# Editing a minibinder against a YokE-like PH domain

The target is a YokE-like PH domain-containing protein from Corallococcus.

Target sequence: MTALSAESRLRRLLRVFSQTGGEGQWTRPFDNLPVETRAYLLERAALAADELPVLAFFRGPEQWVLVSTERILLSQEHGFRSIPWRDLENATTDTAHVQAAGSKLSLSRLRLQLRDAADLEVDVEPGPPFFGLWNVLKTLAVLRRE

Starting binder: MSEARVEQIEKDLGEAAADLAEHAQDPFDMRVRSFVEIWLEIIAQMLAEEARKDPNDADLQRHQAAYAELRRQRAELLRRNGLPPSN

Predicted structure:
Amino acid sequence: MTALSAESRLRRLLRVFSQTGGEGQWTRPFDNLPVETRAYLLERAALAADELPVLAFFRGPEQWVLVSTERILLSQEHGFRSIPWRDLENATTDTAHVQAAGSKLSLSRLRLQLRDAADLEVDVEPGPPFFGLWNVLKTLAVLRRE
Amino acid sequence: MSEARVEQIEKDLGEAAADLAEHAQDPFDMRVRSFVEIWLEIIAQMLAEEARKDPNDADLQRHQAAYAELRRQRAELLRRNGLPPSN
């Protein structure tokens, strides 16, 4: 009884996303994405049999983040990355960006602190979906302590 | 600490305090709780950056005290309402 099912993890993450953030123009629960976007992401992600897609930021083929029940997958200026939850140490933001943005609703860049790897900067949708996605990432880090 | 950084941290502390007051009015609102926590994390990063530069800076020490008080108030609000200390 020490591990949650993929379905339980999915429900918990979506609850966090909706309670602390919410959908935006490009950031949605996976099932609320257009069918062609879902197909594209599934082909790129090659999810395992027991792995479920949870939510994604998708603005184009070179600008997306997919959270699954096992990992974070993304394509940004530095190419494709697949990051298991266990490798995510923390999610933060650049304090210079906070100063320049002038408000919390303009924040759009997250810094992923990875175990045994260099930090990774990720550009995502500002506003409520930024905070929802940020809180989902923080929840991923906590789930390993159950 | 530069005058611009002092002003930014004071602004952020003020926004965190305002969000905490809003959270106190509705302790089970997860969105407002999240805003408080994230804002405090951003302030903590700024304070850590400045402490690495000059840990004895008087403005820094004042901001660290204000930050600690906000953390104490948030912890008391969560405890009083039976909420976990972090999500």
């Amino acid at each position: 009884m020490t591990a949650l099912s993929a379905e339980s993890r999915l429900r918990r993450l979506l609850r966090v996303f909706s309670q602390t953030g919410g959908e935006g123009q490009w950031t949605r629960p996976f099932d609320n994405l257009p069918v062609e976007t879902r197909a594209y992401l599934l082909e790129r992600a090659a999810l395992a049999a027991d792995e479920l897609p949870v939510l994604a930021f998708f603005r184009g083929p070179e600008q997306w983040v997919l959270v699954s029940t096992e990992r974070i997958l993304l394509s940004q200026e530095h190419g494709f990355r697949s990051i298991p939850w266990r490798d995510l140490e923390n999610a933060t933001t650049d304090t210079a960006h906070v100063q320049a943005a002038g408000s919390k609703l303009s924040l759009s860049r997250l810094r992923l602190q990875l175990r045994d790897a260099a930090d990774l900067e990720v550009d995502v949708e500002p506003g409520p979906p930024f905070f929802g996605l940020w809180n989902v990432l923080k929840t991923l880090a906590v789930l390993r302590r159950e | 600490m530069s005058e611009a950084r002092v002003e930014q941290i004071e602004k952020d502390l003020g926004e965190a305090a305002a969000d905490l007051a809003e959270h106190a009015q509705d302790p089970f609102d997860m969105r407002v709780r999240s805003f408080v926590e994230i804002w405090l994390e951003i302030i903590a990063q700024m304070l850590a950056e400045e402490a690495r530069k000059d840990p004895n800076d008087a403005d820094l020490q004042r901001h660290q005290a204000a930050y600690a008080e906000l953390r104490r108030q948030r912890a008391e609000l969560l405890r009083r309402n039976g909420l976990p200390p972090s999500n």

None of these binders has been made or assayed, so every structure and outcome is a computed prediction.

## Candidate 1

Problem: Is the variant with Ser34Gly and Phe35Leu predicted to be a weaker or stronger partner for the target?

Solution: Weaker, by prediction. In the binder's second helix, Ser34 touches target Thr20 and hydrogen-bonds to Asn135, while Phe35 rests against target Lys104 and Phe131. The variant cannot be placed reliably. Glycine may loosen the helix and leucine may cover less surface, but the effects cannot be separated.

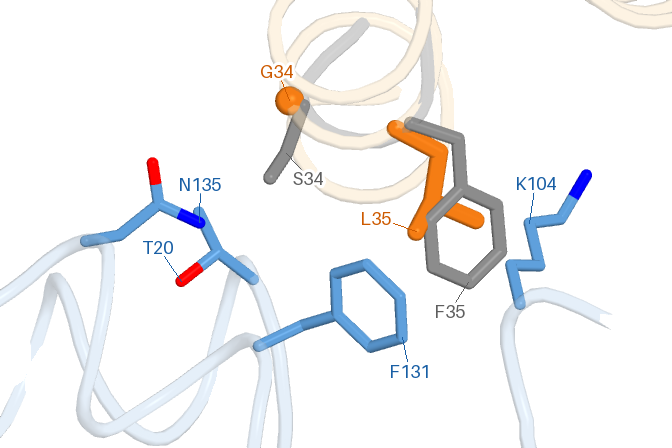
Ser34Gly and Phe35Leu, overlaid on the earlier pose, with old side chains gray, new ones orange, and target Thr20, Lys104, Phe131 and Asn135 blue. Throughout, dashed lines are the polar contacts of just the one model drawn; the text goes by what most predictions agree on, which may be fewer bonds.

## Candidate 2

Problem: What would you expect from applying Gln8Leu and Ile42Phe to the binder?

Solution: Expect weaker binding. Gln8, in the first helix, meets target Gln99, and Ile42, in the second, sits among target Thr93, Val98 and Trp134. The new contacts are uncertain. Either losing a polar amide or adding a bulky ring could be responsible.

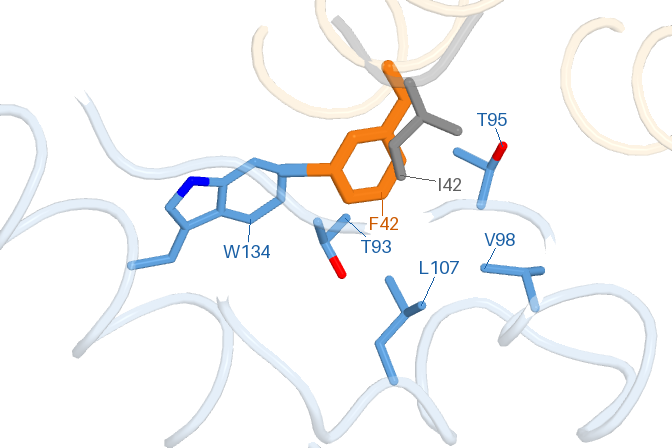
Ile42Phe beside target Thr93, Val98 and Trp134.

## Candidate 3

Problem: For Arg31Gln with Gln45Asn, which way does predicted binding move?

Solution: Downward. Along the second helix, Arg31 hydrogen-bonds to the backbone of target Gly21, and Gln45 leans on target Thr95. Both replacements are shorter and may fail to reach, though no dependable pose confirms this.

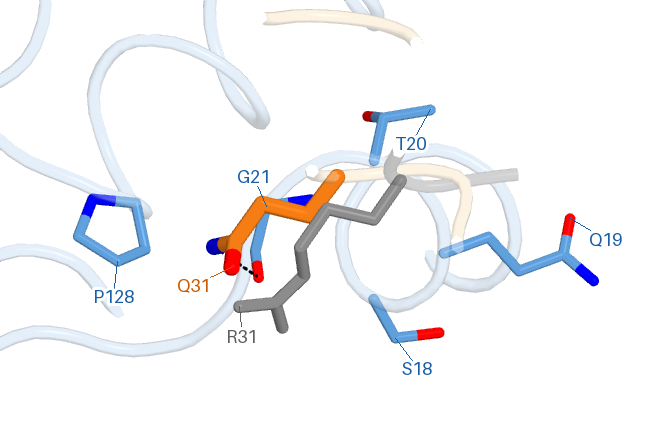
Arg31Gln near target Gln19, Thr20 and Gly21.

## Candidate 4

Problem: Say we put Met46Leu into the binder. Gain, loss, or no real change?

Solution: A predicted loss, with no clear placement. Met46, in the second helix, lies across target Thr95 and Val98. In this design, branched leucine may span the pair less easily than flexible methionine.

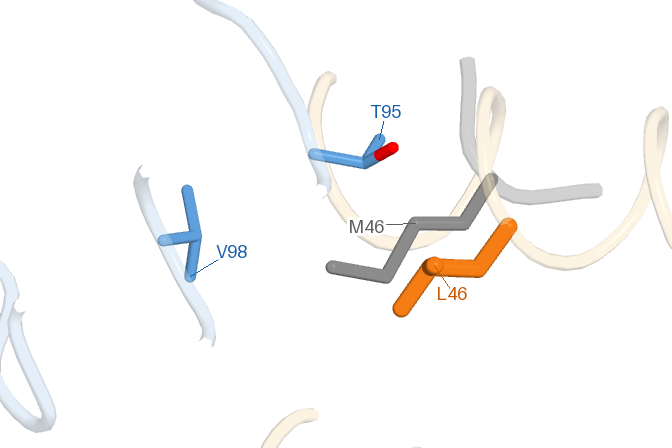
Met46Leu beside target Thr95 and Val98.

## Candidate 5

Problem: Up, down, or flat: modelled binding after Met30His?

Solution: Down. Met30, early in the second helix, rests on target Gln19. A stiffer, more polar histidine may fit that surface less well, although its position is unresolved.

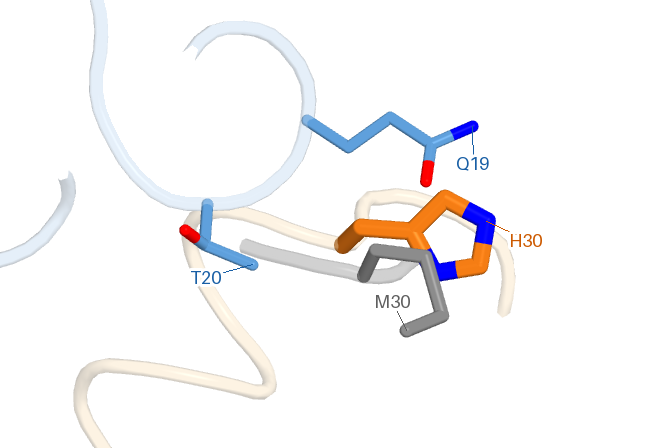
Met30His near target Gln19 and Thr20.

## Candidate 6

Problem: Compared with the best design so far, does Arg31Gly improve predicted binding?

Solution: No, it declines, and the pose becomes uncertain. Glycine has no side chain to reach the backbone of target Gly21, and it may also destabilize the helix.

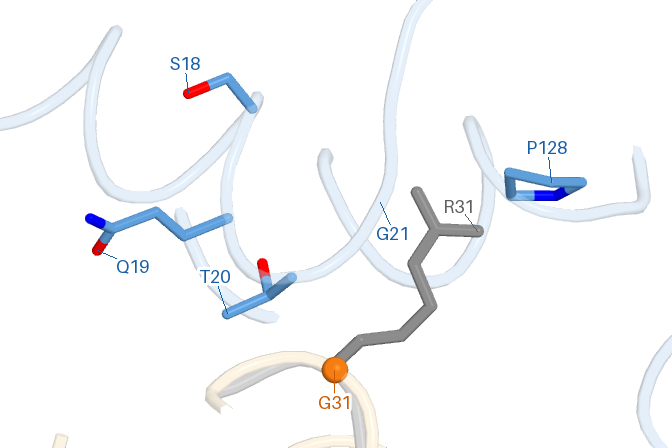
Arg31Gly near target Thr20 and Gly21.

## Candidate 7

Problem: Is the Trp39Asp variant modelled as a weaker or stronger partner?

Solution: Weaker, it appears. Trp39, midway along the second helix, lies against target Val98 and Lys104. Aspartate could in principle pair with lysine, but no convincing pose emerges. Broad nonpolar coverage probably matters more here than charge.

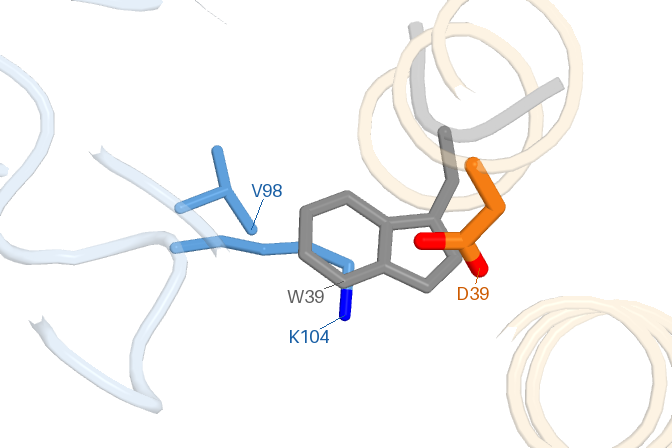
Trp39Asp beside target Val98 and Lys104.

## Candidate 8

Problem: What would you expect from Arg5Tyr?

Solution: Expect weaker binding, leaving the starting binder as the best design so far. Arg5, in the first helix, only grazes target Thr95 and Gln99, and tyrosine's placement is unclear. These contacts do not explain the loss.

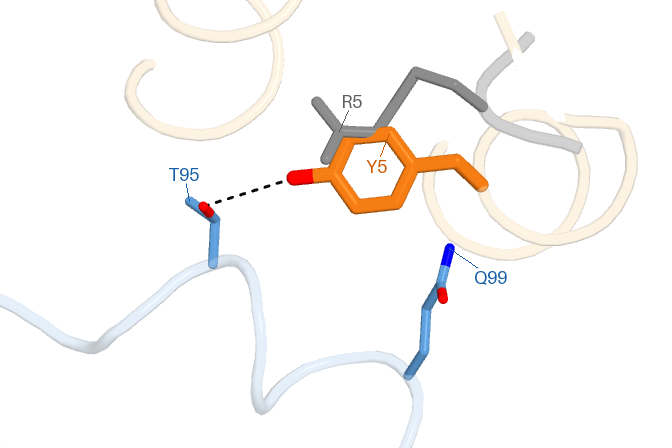
Arg5Tyr near target Thr95 and Gln99.

## Candidate 9

Problem: For Asp12Leu, indicate the direction of any change.

Solution: Upward: predicted binding improves, and the edit is kept. In the first helix, Asp12 hardly reaches target Val98, whereas Leu12 settles against it. A hydrocarbon side chain probably suits valine better than a charged one that prefers water. Elsewhere, binder Arg31 gains contact with target Thr20, while binder Met46 loses Val98.

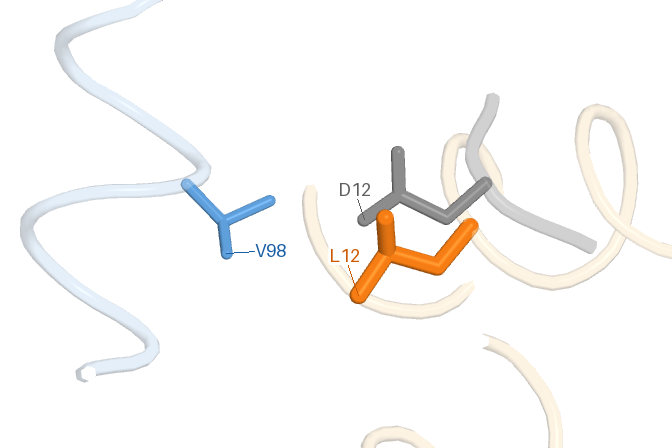
Asp12Leu beside target Val98.

## Candidate 10

Problem: Say we add Gln8Arg. Gain, loss, or no real change?

Solution: A large predicted loss against the Leu12 design. Gln8 lies against target Gln99, and arginine's extra length or positive charge may be hard to accommodate there. The variant finds no reliable pose.

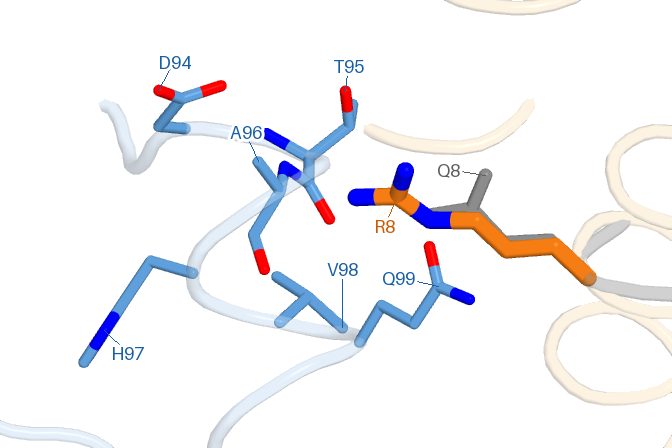
Gln8Arg, overlaid on the earlier pose, near target Asp94 through Gln99.

## Candidate 11

Problem: Up, down, or flat: predicted binding after Phe35Tyr and Met46Leu?

Solution: Up, and both edits carry forward. Tyr35 retains target Lys104 and Phe131, and Leu46 retains target Thr95, so the contacts reveal no cause. Tyrosine preserves the ring while adding a polar hydroxyl. Leucine, unfavorable in candidate 4, may be tolerated now that position 46 no longer touches Val98. Neither edit can take sole credit.

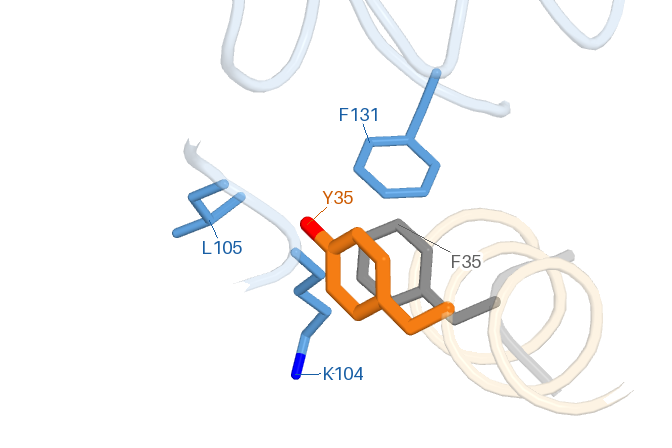
Phe35Tyr beside target Lys104, Leu105 and Phe131.

## Candidate 12

Problem: Does Glu37Phe improve on the best design so far?

Solution: No, predicted binding declines. Glu37, in the second helix, rests on target Trp134, but Phe37 meets target Lys138 instead. Giving up the tryptophan contact, or a negative charge near that lysine, may outweigh what the ring adds.

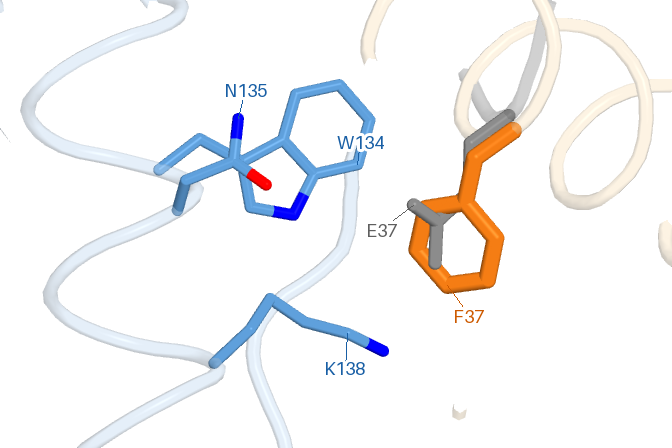
Glu37Phe near target Trp134, Asn135 and Lys138.

## Candidate 13

Problem: Is the variant with Leu12Lys and Asp19Asn predicted to be a weaker or stronger partner?

Solution: Far weaker, by prediction, with no settled pose. Asp19, in the first helix, forms a salt bridge with target Lys104 that neutral asparagine cannot keep. Leu12 by now only brushes target Val98, but lysine would bring charge near that nonpolar residue. Either edit could hurt.

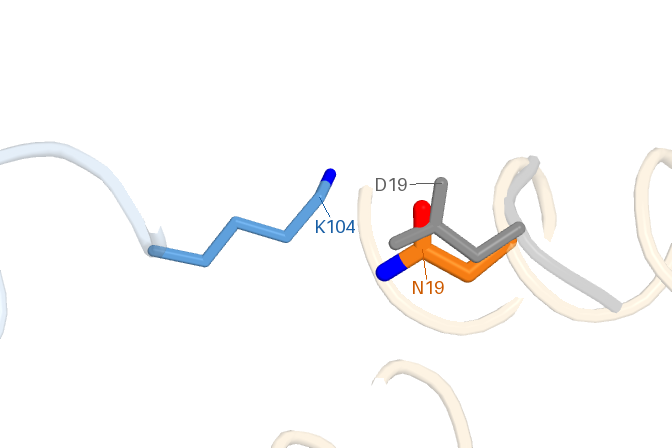
Asp19Asn, overlaid on the earlier pose, beside target Lys104.

## Candidate 14

Problem: What would you expect from Arg31Leu together with Ile42His?

Solution: Expect much weaker binding. Arg31 touches target Thr20 and hydrogen-bonds to the Gly21 backbone, a bond leucine's side chain cannot make. Ile42 meets target Thr93 and Val98, where polar histidine may fit poorly. The new arrangement is uncertain, as is each edit's share of the loss.

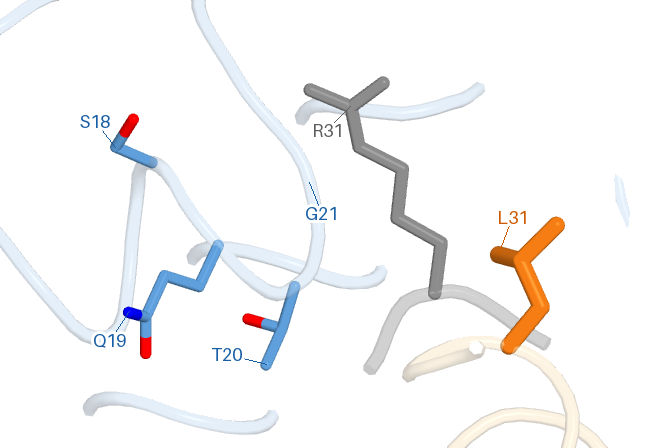
Arg31Leu, overlaid on the earlier pose, near target Thr20 and Gly21.

## Candidate 15

Problem: For Glu37Gly with Glu49Asp, which way does computed binding move?

Solution: Downward. Glu37 lies against target Trp134, and Glu49, farther along the same helix, skims target Thr95. Neither replacement holds a lasting contact. Lost packing could explain the decline, as could glycine's flexibility.

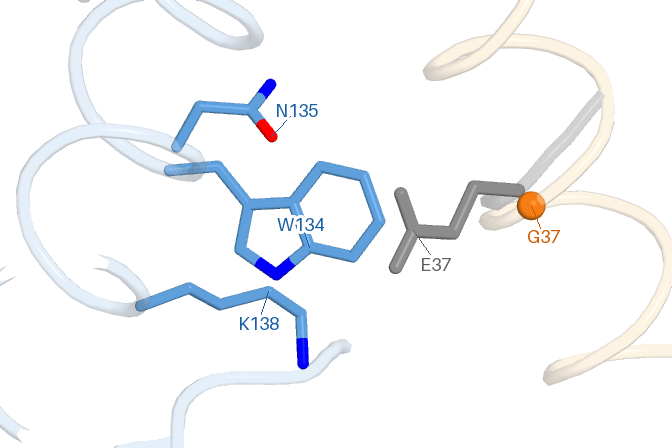
Glu37Gly near target Trp134, Asn135 and Lys138.

## Candidate 16

Problem: Say we introduce Tyr35Leu. Gain, loss, or no real change?

Solution: A large predicted loss. Tyr35 covers target Lys104 and Phe131, whereas the leucine variant cannot be positioned with confidence. Unlike candidate 1, this isolates position 35, suggesting that a flat aromatic ring suits lysine's long chain and the neighboring phenyl ring better than an aliphatic group does.

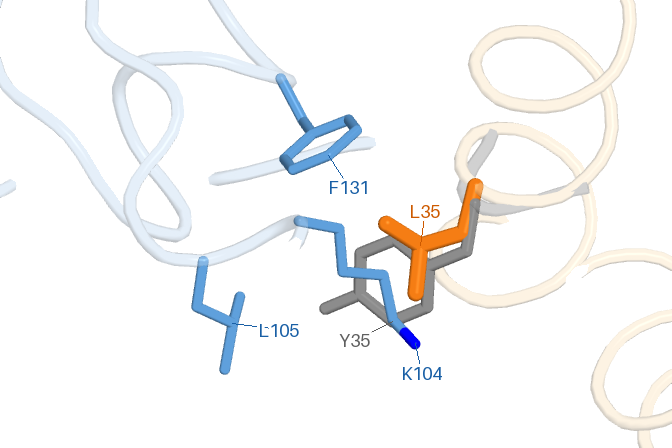
Tyr35Leu, overlaid on the earlier pose, beside target Lys104, Leu105 and Phe131.

## Candidate 17

Problem: Up, down, or flat: predicted binding after Ile38Phe?

Solution: Up by a wide margin, and the edit is kept. Ile38, in the second helix, touches target Phe131 and Trp134. Phe38 holds both and also reaches target Thr93, Leu107 and Phe130. The larger ring appears to fill a mostly hydrophobic pocket that isoleucine leaves partly empty, outweighing the loss of binder Gln45's contact with target Thr95.

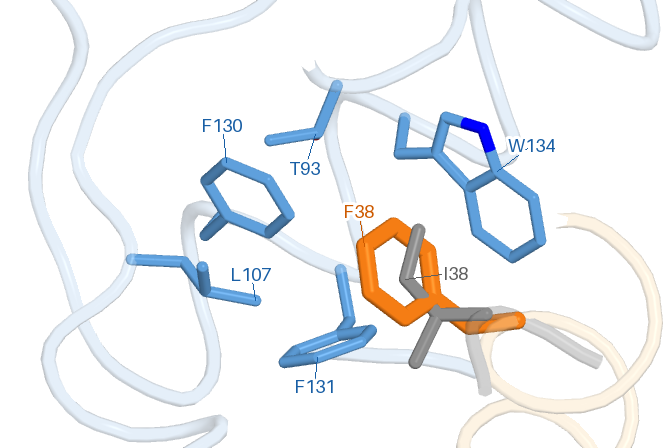
Ile38Phe among target Thr93, Leu107, Phe130, Phe131 and Trp134.

## What this target wants

The best design overall carries Asp12Leu, Phe35Tyr, Ile38Phe and Met46Leu. It has a confidently modelled interface and is predicted to bind far better than the start.

Final sequence: MSEARVEQIEKLLGEAAADLAEHAQDPFDMRVRSYVEFWLEIIAQLLAEEARKDPNDADLQRHQAAYAELRRQRAELLRRNGLPPSN

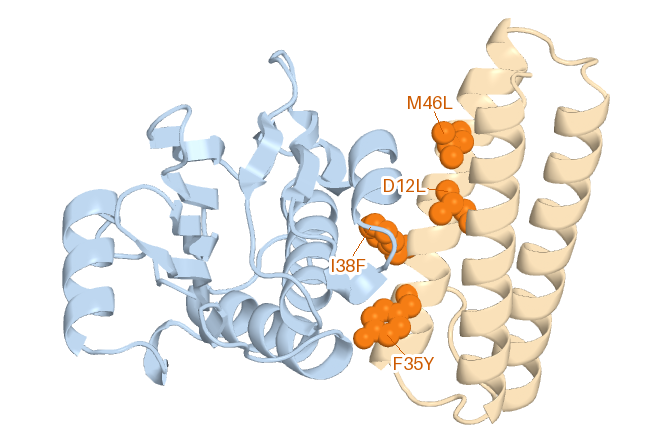
The final complex, with the target pale blue, the binder pale orange, and side chains that differ from the start as orange spheres.

The predictions favor an aromatic core on the binder's second helix: Phe38 among target Leu107, Phe130, Phe131 and Trp134, Tyr35 against Lys104 and Phe131, and Trp39 against Val98 and Lys104. Aliphatic side chains suit the flanks, with Ile42 on target Thr93 and Val98, and Leu46 on Thr95, though the choice at 46 seems to depend on context. Leucine is also favored over aspartate at 12, even though its Val98 contact fades.

Polar contacts surround this core. Binder Asp19 and Glu41 form salt bridges with target Lys104 and Lys138, respectively. Binder Ser34 and Asn87 hydrogen-bond to target Asn135, Gln45 to target Thr92, and Gln8 to the target's Thr95 backbone. Binder Met30, Arg31 and Glu37 rest on target Gln19, Thr20 and Trp134, respectively, and appear worth keeping.

The predictions disfavor removing the rings at 35 or 39, shortening Arg31, replacing Glu37 with phenylalanine, or placing tyrosine at 5, arginine at 8 or histidine at 30. Paired edits also caution, less directly, against glycine at 34 or 37, rings at 42, and neutralizing Asp19.